# An antibody Fv against a bacterial DUF2007 domain-containing protein

Target sequence: MALVKPETFDDKEVTMVYVVGRLSEGKRVEQILSAKAIDYAVDIEPYQSRLLGILPVKHEGIGFYVLSAQVDFCRRVLREAGLVQGLVEEDRD

Starting Fv, with heavy (HC) and light (LC) chains each numbered sequentially: VH: QVQLQESGPGLVKPSQTLSLTCTVSGYSITSGYDWNWIRQHPGKGLEWIGYIDYDGDTNYNPSLKSRVTISRDTSKNQFSLKLSSVTAADTAVYYCARGGLGSDYWGQGTLVTVSS VL: DVVMTQSPLSLPVTLGQPASISCRSSQSSKYFVDDLFLEWFQQRPGQSPRLLIYGVSRRFSGVPDRFSGSGSGTDFTLKISRVEAEDVGVYYCYQEFDDFSTFGQGTKLEIK

All structures and binding outcomes here are computed predictions, not measurements.

## HC CDR-H1 and CDR-H2, with LC CDR-L2

Design 1 changes HC Tyr27 to Arg and HC Asp55 to Leu, and is predicted to come out behind the starting Fv, the initial reference. Tyr27 rests against target Val57, while Asp55 forms a salt bridge with target Arg22 that leucine cannot make. The variant has no reliable pose, so its contacts are unknown.

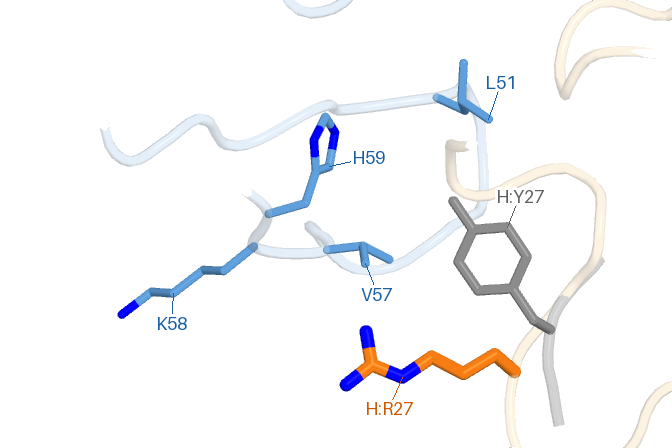
HC Tyr27 to Arg near target Leu51, Val57, Lys58 and His59, with the old side chain gray, the new one orange and target residues blue. Here and below, any dashes link polar atoms that lie close in one sampled model; only those that persist from model to model count as bonds in the text.

With HC Asp55 to Gln and LC Gly55 to Phe in design 2, predicted affinity falls sharply. Glutamine removes the charge facing target Arg22, and phenylalanine adds bulk where glycine grazes target Ile44. Crowding is plausible, though the pose is too uncertain to show it.

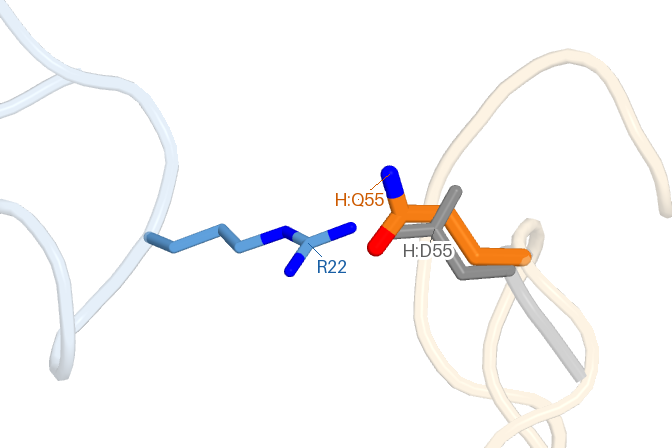
HC Asp55 to Gln, laid onto the reference pose beside target Arg22.

## The patch around target Ile44

Design 3, with LC Leu36 to Thr and LC Asp98 to Ser, is predicted to underperform the reference by a wide margin. Leu36 in CDR-L1 covers target Val42, Asp43, Ile44 and Ile62, and Asp98 in CDR-L3 pairs with target Lys27. No dependable pose emerges, but small, polar threonine probably suits this largely hydrophobic strand surface poorly.

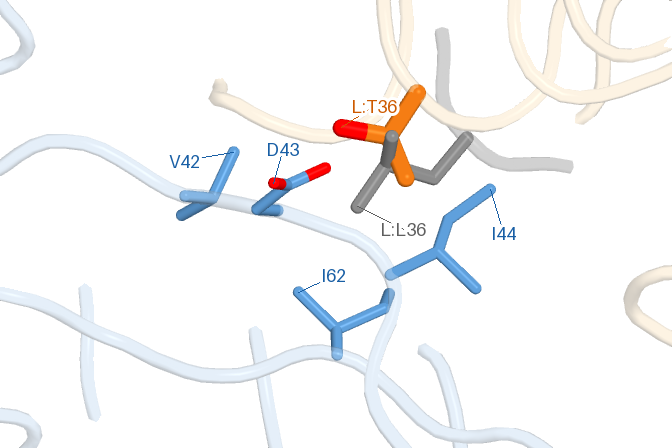
LC Leu36 to Thr with target Val42, Asp43, Ile44 and Ile62.

Design 4 evaluates LC Leu36 to Pro and LC Phe97 to Pro, which greatly hurt modelled binding. Leu36 is again taken from its patch, whereas Phe97 only brushes target Leu23. Prolines restrict the backbone and may distort both loops, although the new arrangement is unresolved.

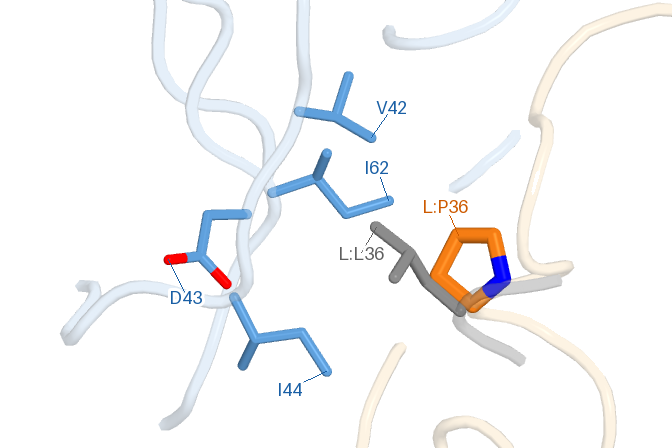
LC Leu36 to Pro with target Val42, Asp43, Ile44 and Ile62.

Should the binder carry HC Leu101 to Val and LC Asp98 to Ser, as in design 5, its affinity is expected to drop steeply. Leu101 in CDR-H3 lies against target Ile44, Glu60 and Gly61. Shorter valine may not reach them, and serine gives up the charge beside target Lys27. There is no trustworthy pose to check either idea.

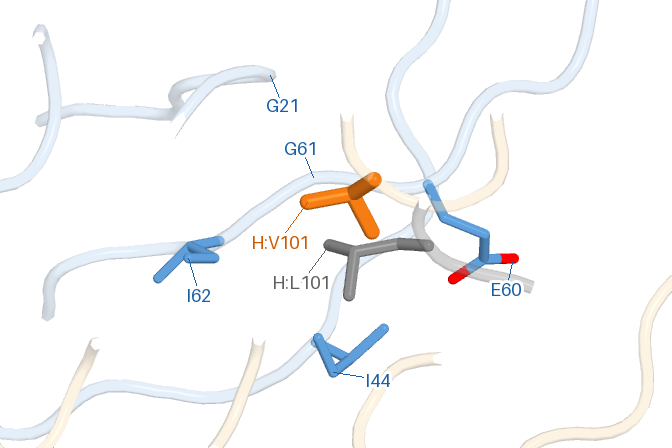
HC Leu101 to Val with target Gly21, Ile44, Glu60, Gly61 and Ile62.

## The target helix and its neighbours

Design 6 changes LC Tyr31 to Trp and LC Phe97 to Trp, and is predicted to trail the reference. Tyr31 lies along target Lys27, Glu30 and Gln31, hydrogen bonding to Gln31. Tryptophan keeps the packing and reaches target Ser34 but loses the bond, while Trp97 still only skims target Leu23. LC Phe32 gains target Val42 as LC Leu36 loses target Val42 and Asp43, suggesting that the added bulk shifts CDR-L1.

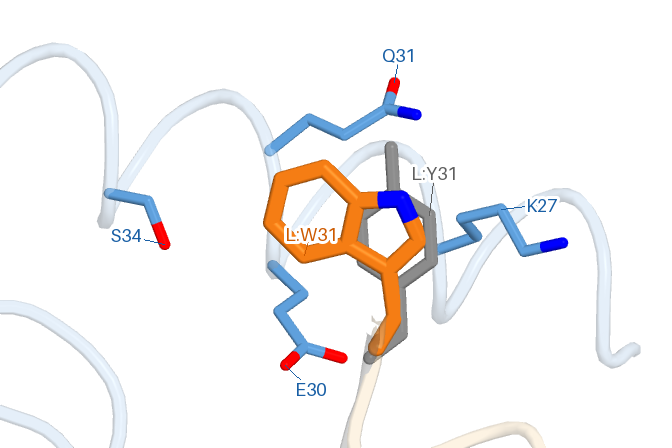
LC Tyr31 to Trp with target Lys27, Glu30, Gln31 and Ser34.

When LC Tyr31 to Phe and LC Asp98 to Glu go into design 7, predicted affinity roughly holds, and the reference stays. Phe31 keeps the helix packing without the hydrogen bond. Glu98 touches target Ser24 instead of pairing with target Lys27, and LC Leu36 loses target Asp43. Neither the hydrogen bond nor this salt bridge appears essential, so their loss alone is unlikely to explain the earlier declines.

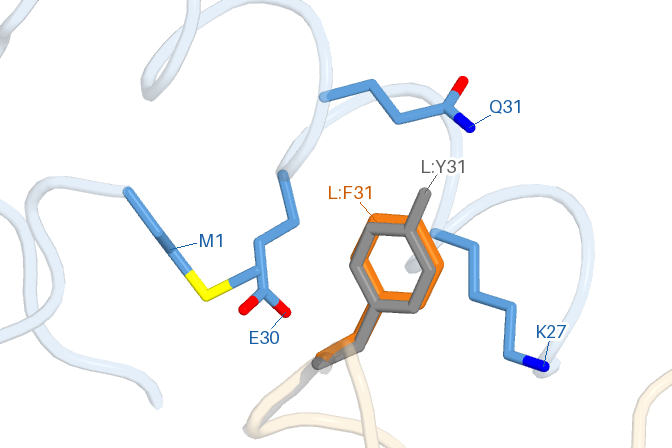
LC Tyr31 to Phe with target Met1, Lys27, Glu30 and Gln31.

Design 8, with HC Tyr33 to Phe and LC Phe37 to Leu, underperforms the reference in the prediction. Phe33 still meets target His59 but cannot hydrogen bond to it. Leu37 keeps target Leu23 and loses target Ile62, and LC Val33 leaves target Gly26. An aromatic ring at LC position 37 may better span the gap from helix to strand.

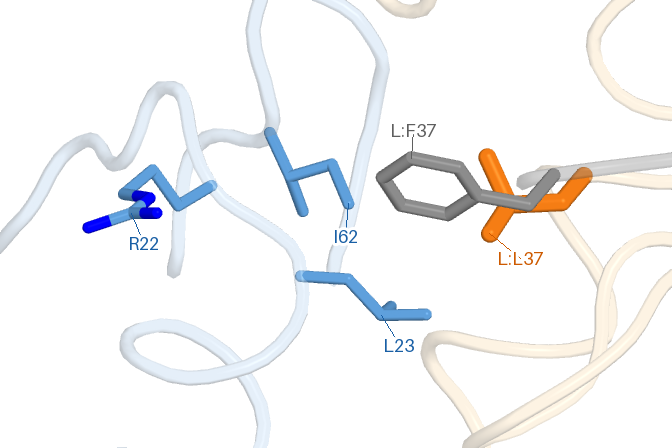
LC Phe37 to Leu with target Arg22, Leu23 and Ile62.

Design 9 evaluates HC Asp55 to Trp and LC Phe32 to Gln, which hurt computed binding. Trp55 trades the salt bridge with target Arg22 for contact with target Arg28. Gln32 touches target Leu3, giving up phenylalanine's packing against target Val4 and Glu30 and its backbone hydrogen bond to Glu30. The loop seems to loosen: LC Val33 loses its own backbone bond to Glu30 and its contact with target Gly26, and LC Tyr31 no longer packs against target Gln31.

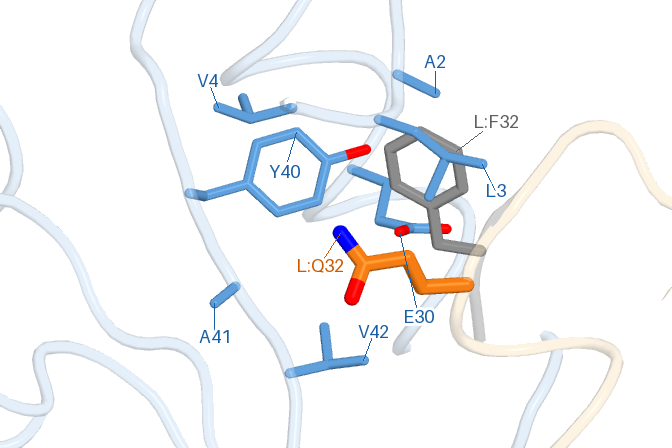
LC Phe32 to Gln with target Ala2, Leu3, Val4, Glu30, Tyr40, Ala41 and Val42.

Should the binder carry HC Ser31 to Ile and LC Asp98 to Tyr, as in design 10, its affinity is expected to fall. Ser31 only grazes target Ser49 and Leu51. Tyrosine puts a large neutral ring where Asp98 meets target Lys27 and may fit poorly, but the model cannot place this variant reliably.

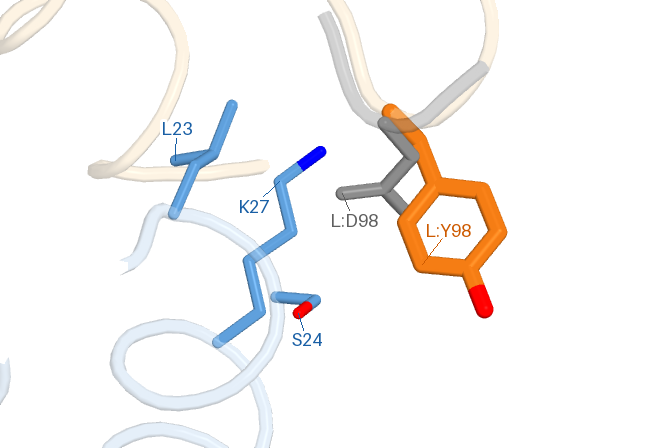
LC Asp98 to Tyr, laid onto the reference pose beside target Leu23, Ser24 and Lys27.

Design 11 changes LC Asp34 to Trp and LC Phe97 to Trp, and is predicted to come out behind the reference. Asp34 also forms a salt bridge with target Lys27, which tryptophan cannot supply. The pose is uncertain, and Trp97, at the position near target Leu23, also appears in design 6, so either replacement could be responsible.

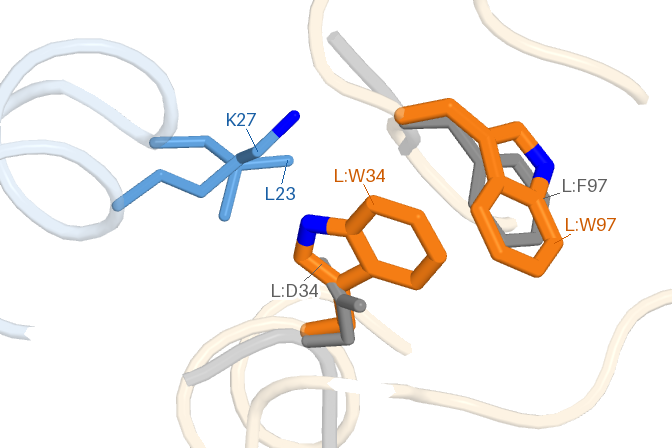
LC Asp34 to Trp and LC Phe97 to Trp with target Leu23 and Lys27.

## HC CDR-H2 and CDR-H3

With HC Tyr54 to Val and HC Leu101 to Phe in design 12, predicted affinity falls a long way. Valine removes the ring and hydroxyl that pack against and hydrogen bond to target Arg22. Phenylalanine may be too large for leucine's place beside target Ile44, Glu60 and Gly61, though no reliable pose confirms this.

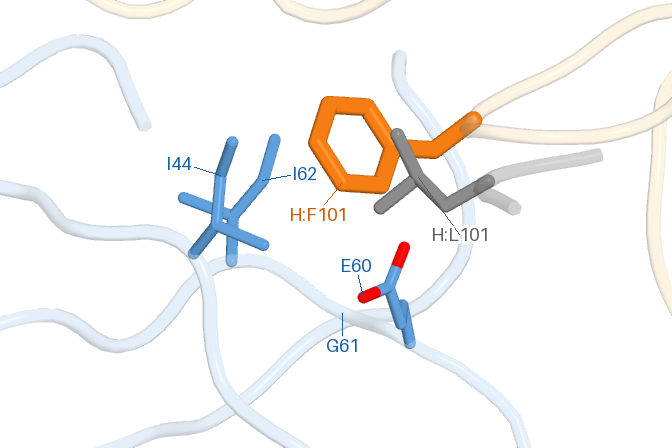
HC Leu101 to Phe with target Ile44, Glu60, Gly61 and Ile62.

## LC CDR-L1 and the surrounding loops

Design 13, with HC Tyr27 to Ala and LC Phe32 to Met, is predicted to outbind the reference. Ala27 gives up target Val57 and finds no lasting partner, so that contact seems dispensable. Met32 keeps target Val4 and the backbone bond to target Glu30, and exchanges packing against Glu30 for target Tyr40 and Val42. Its flexible, nonpolar chain may fit this surface better, although neither replacement is tested alone. Both carry forward into the new reference.

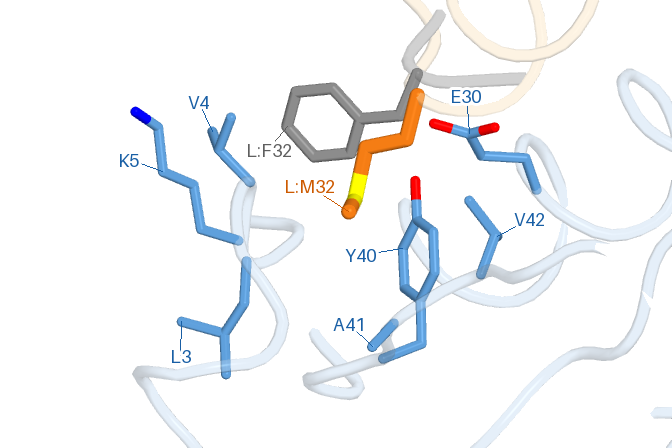
LC Phe32 to Met with target Leu3, Val4, Lys5, Glu30, Tyr40, Ala41 and Val42.

Design 14 evaluates HC Asp104 to Asn and LC Phe37 to Tyr, which help modelled binding. Tyr37 retains target Leu23 and Ile62 and adds a hydrogen bond to the Leu23 backbone, while LC Met32 gains target Lys5. HC position 104 has no stable target contact before or after, so contacts cannot explain any part it plays. This design becomes the reference.

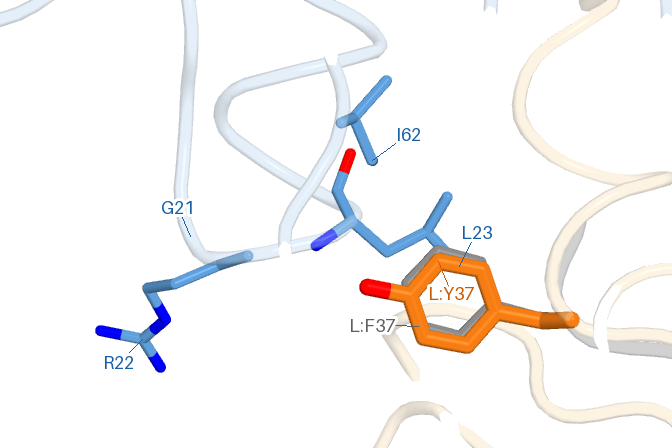
LC Phe37 to Tyr with target Gly21, Arg22, Leu23 and Ile62.

Should the binder carry LC Tyr37 to Asn and LC Gly55 to Gln, as in design 15, its affinity is expected to fall sharply. Asparagine lacks the ring that spans target Leu23 and Ile62, and glutamine may crowd target Ile44, as suspected of phenylalanine in design 2. The new contacts cannot be assigned with confidence.

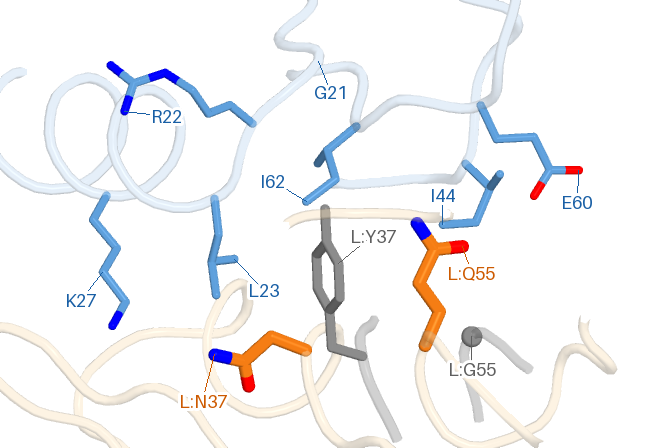
LC Tyr37 to Asn and LC Gly55 to Gln with target Gly21, Arg22, Leu23, Lys27, Ile44, Glu60 and Ile62.

Design 16 changes LC Asp35 to Gly and LC Arg58 to Pro, and is predicted to land far behind the reference. Asp35 hardly reaches target Leu3, but Arg58 in CDR-L2 forms a salt bridge with target Asp43, lies against target Ile44 and hydrogen bonds to its backbone. Proline cannot supply those polar bonds, and glycine may slacken CDR-L1. The pose remains unresolved.

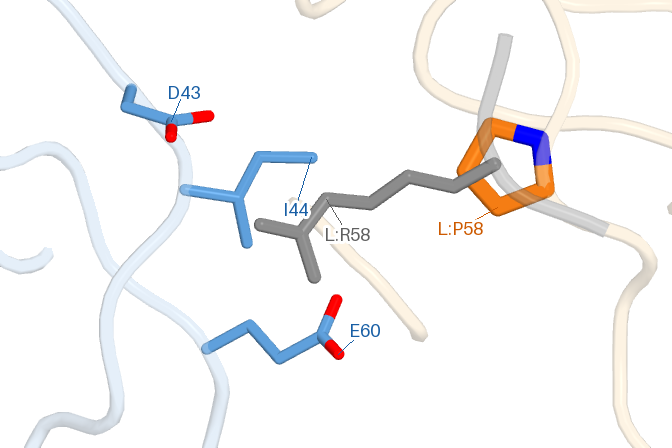
LC Arg58 to Pro with target Asp43, Ile44 and Glu60.

When HC Tyr33 to Leu and LC Asp35 to Leu go into design 17, predicted affinity rises. In the current reference Tyr33 only packs against target His59, and leucine does the same. Leu35 turns a marginal approach to target Leu3 into hydrophobic contact, a plausible source of the gain. The design improves even though LC Met32 loses target Lys5 and LC Tyr37 loses its hydrogen bond to target Leu23. Both replacements are kept.

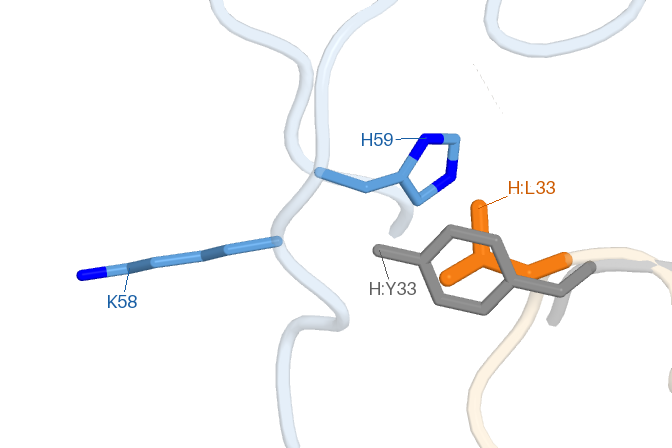
HC Tyr33 to Leu with target Lys58 and His59.

## The whole interface

Design 17 is the best overall, with predicted binding far better than the start and a moderately confident interface. It carries HC Ala27, Leu33 and Asn104, and LC Met32, Leu35 and Tyr37.

Final sequence: VH: QVQLQESGPGLVKPSQTLSLTCTVSGASITSGLDWNWIRQHPGKGLEWIGYIDYDGDTNYNPSLKSRVTISRDTSKNQFSLKLSSVTAADTAVYYCARGGLGSNYWGQGTLVTVSS VL: DVVMTQSPLSLPVTLGQPASISCRSSQSSKYMVDLLYLEWFQQRPGQSPRLLIYGVSRRFSGVPDRFSGSGSGTDFTLKISRVEAEDVGVYYCYQEFDDFSTFGQGTKLEIK

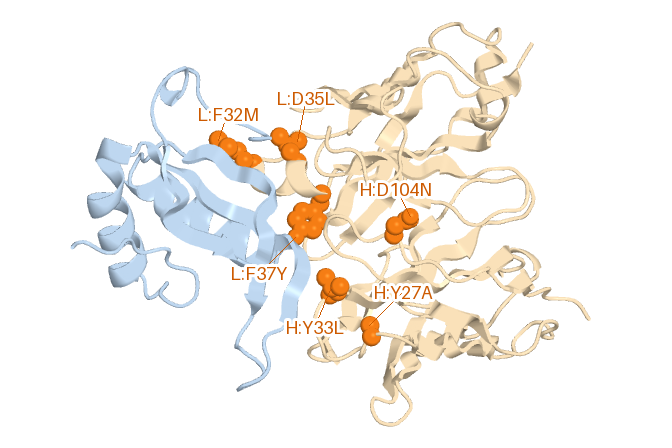
The final complex, with the target pale blue, the binder pale orange and side chains that differ from the start as orange spheres.

The predictions favor a largely nonpolar CDR-L1 spread across the target's helix, strands and N-terminus. That means tyrosine or phenylalanine at LC 31 along the helix, methionine at LC 32 near target Val4 and Tyr40, leucine at LC 35 against target Leu3, and an aromatic ring at LC 37 across target Leu23 and Ile62. LC Val33 sits between helix and strands and, like Met32, bonds to target Glu30 through its backbone. Leucines at LC 36 and HC 101 cover the patch around target Ile44, joined by framework LC Tyr54.

Around this core, the favored design matches the target's charges. HC Asp53, Tyr54 and Asp55 engage target Arg22, LC Asp34 and Asp98 face target Lys27, and LC Arg58 now pairs with target Glu60.

Because replacements come in pairs, individual effects remain inferences. With that limit, the predictions favor avoiding prolines in the contact loops, larger residues at LC Gly55, tryptophans beside the helix, changes to LC Leu36 or HC Leu101, polar amides at LC 32 or 37, and neutral replacements for the acids facing target Arg22 and Lys27.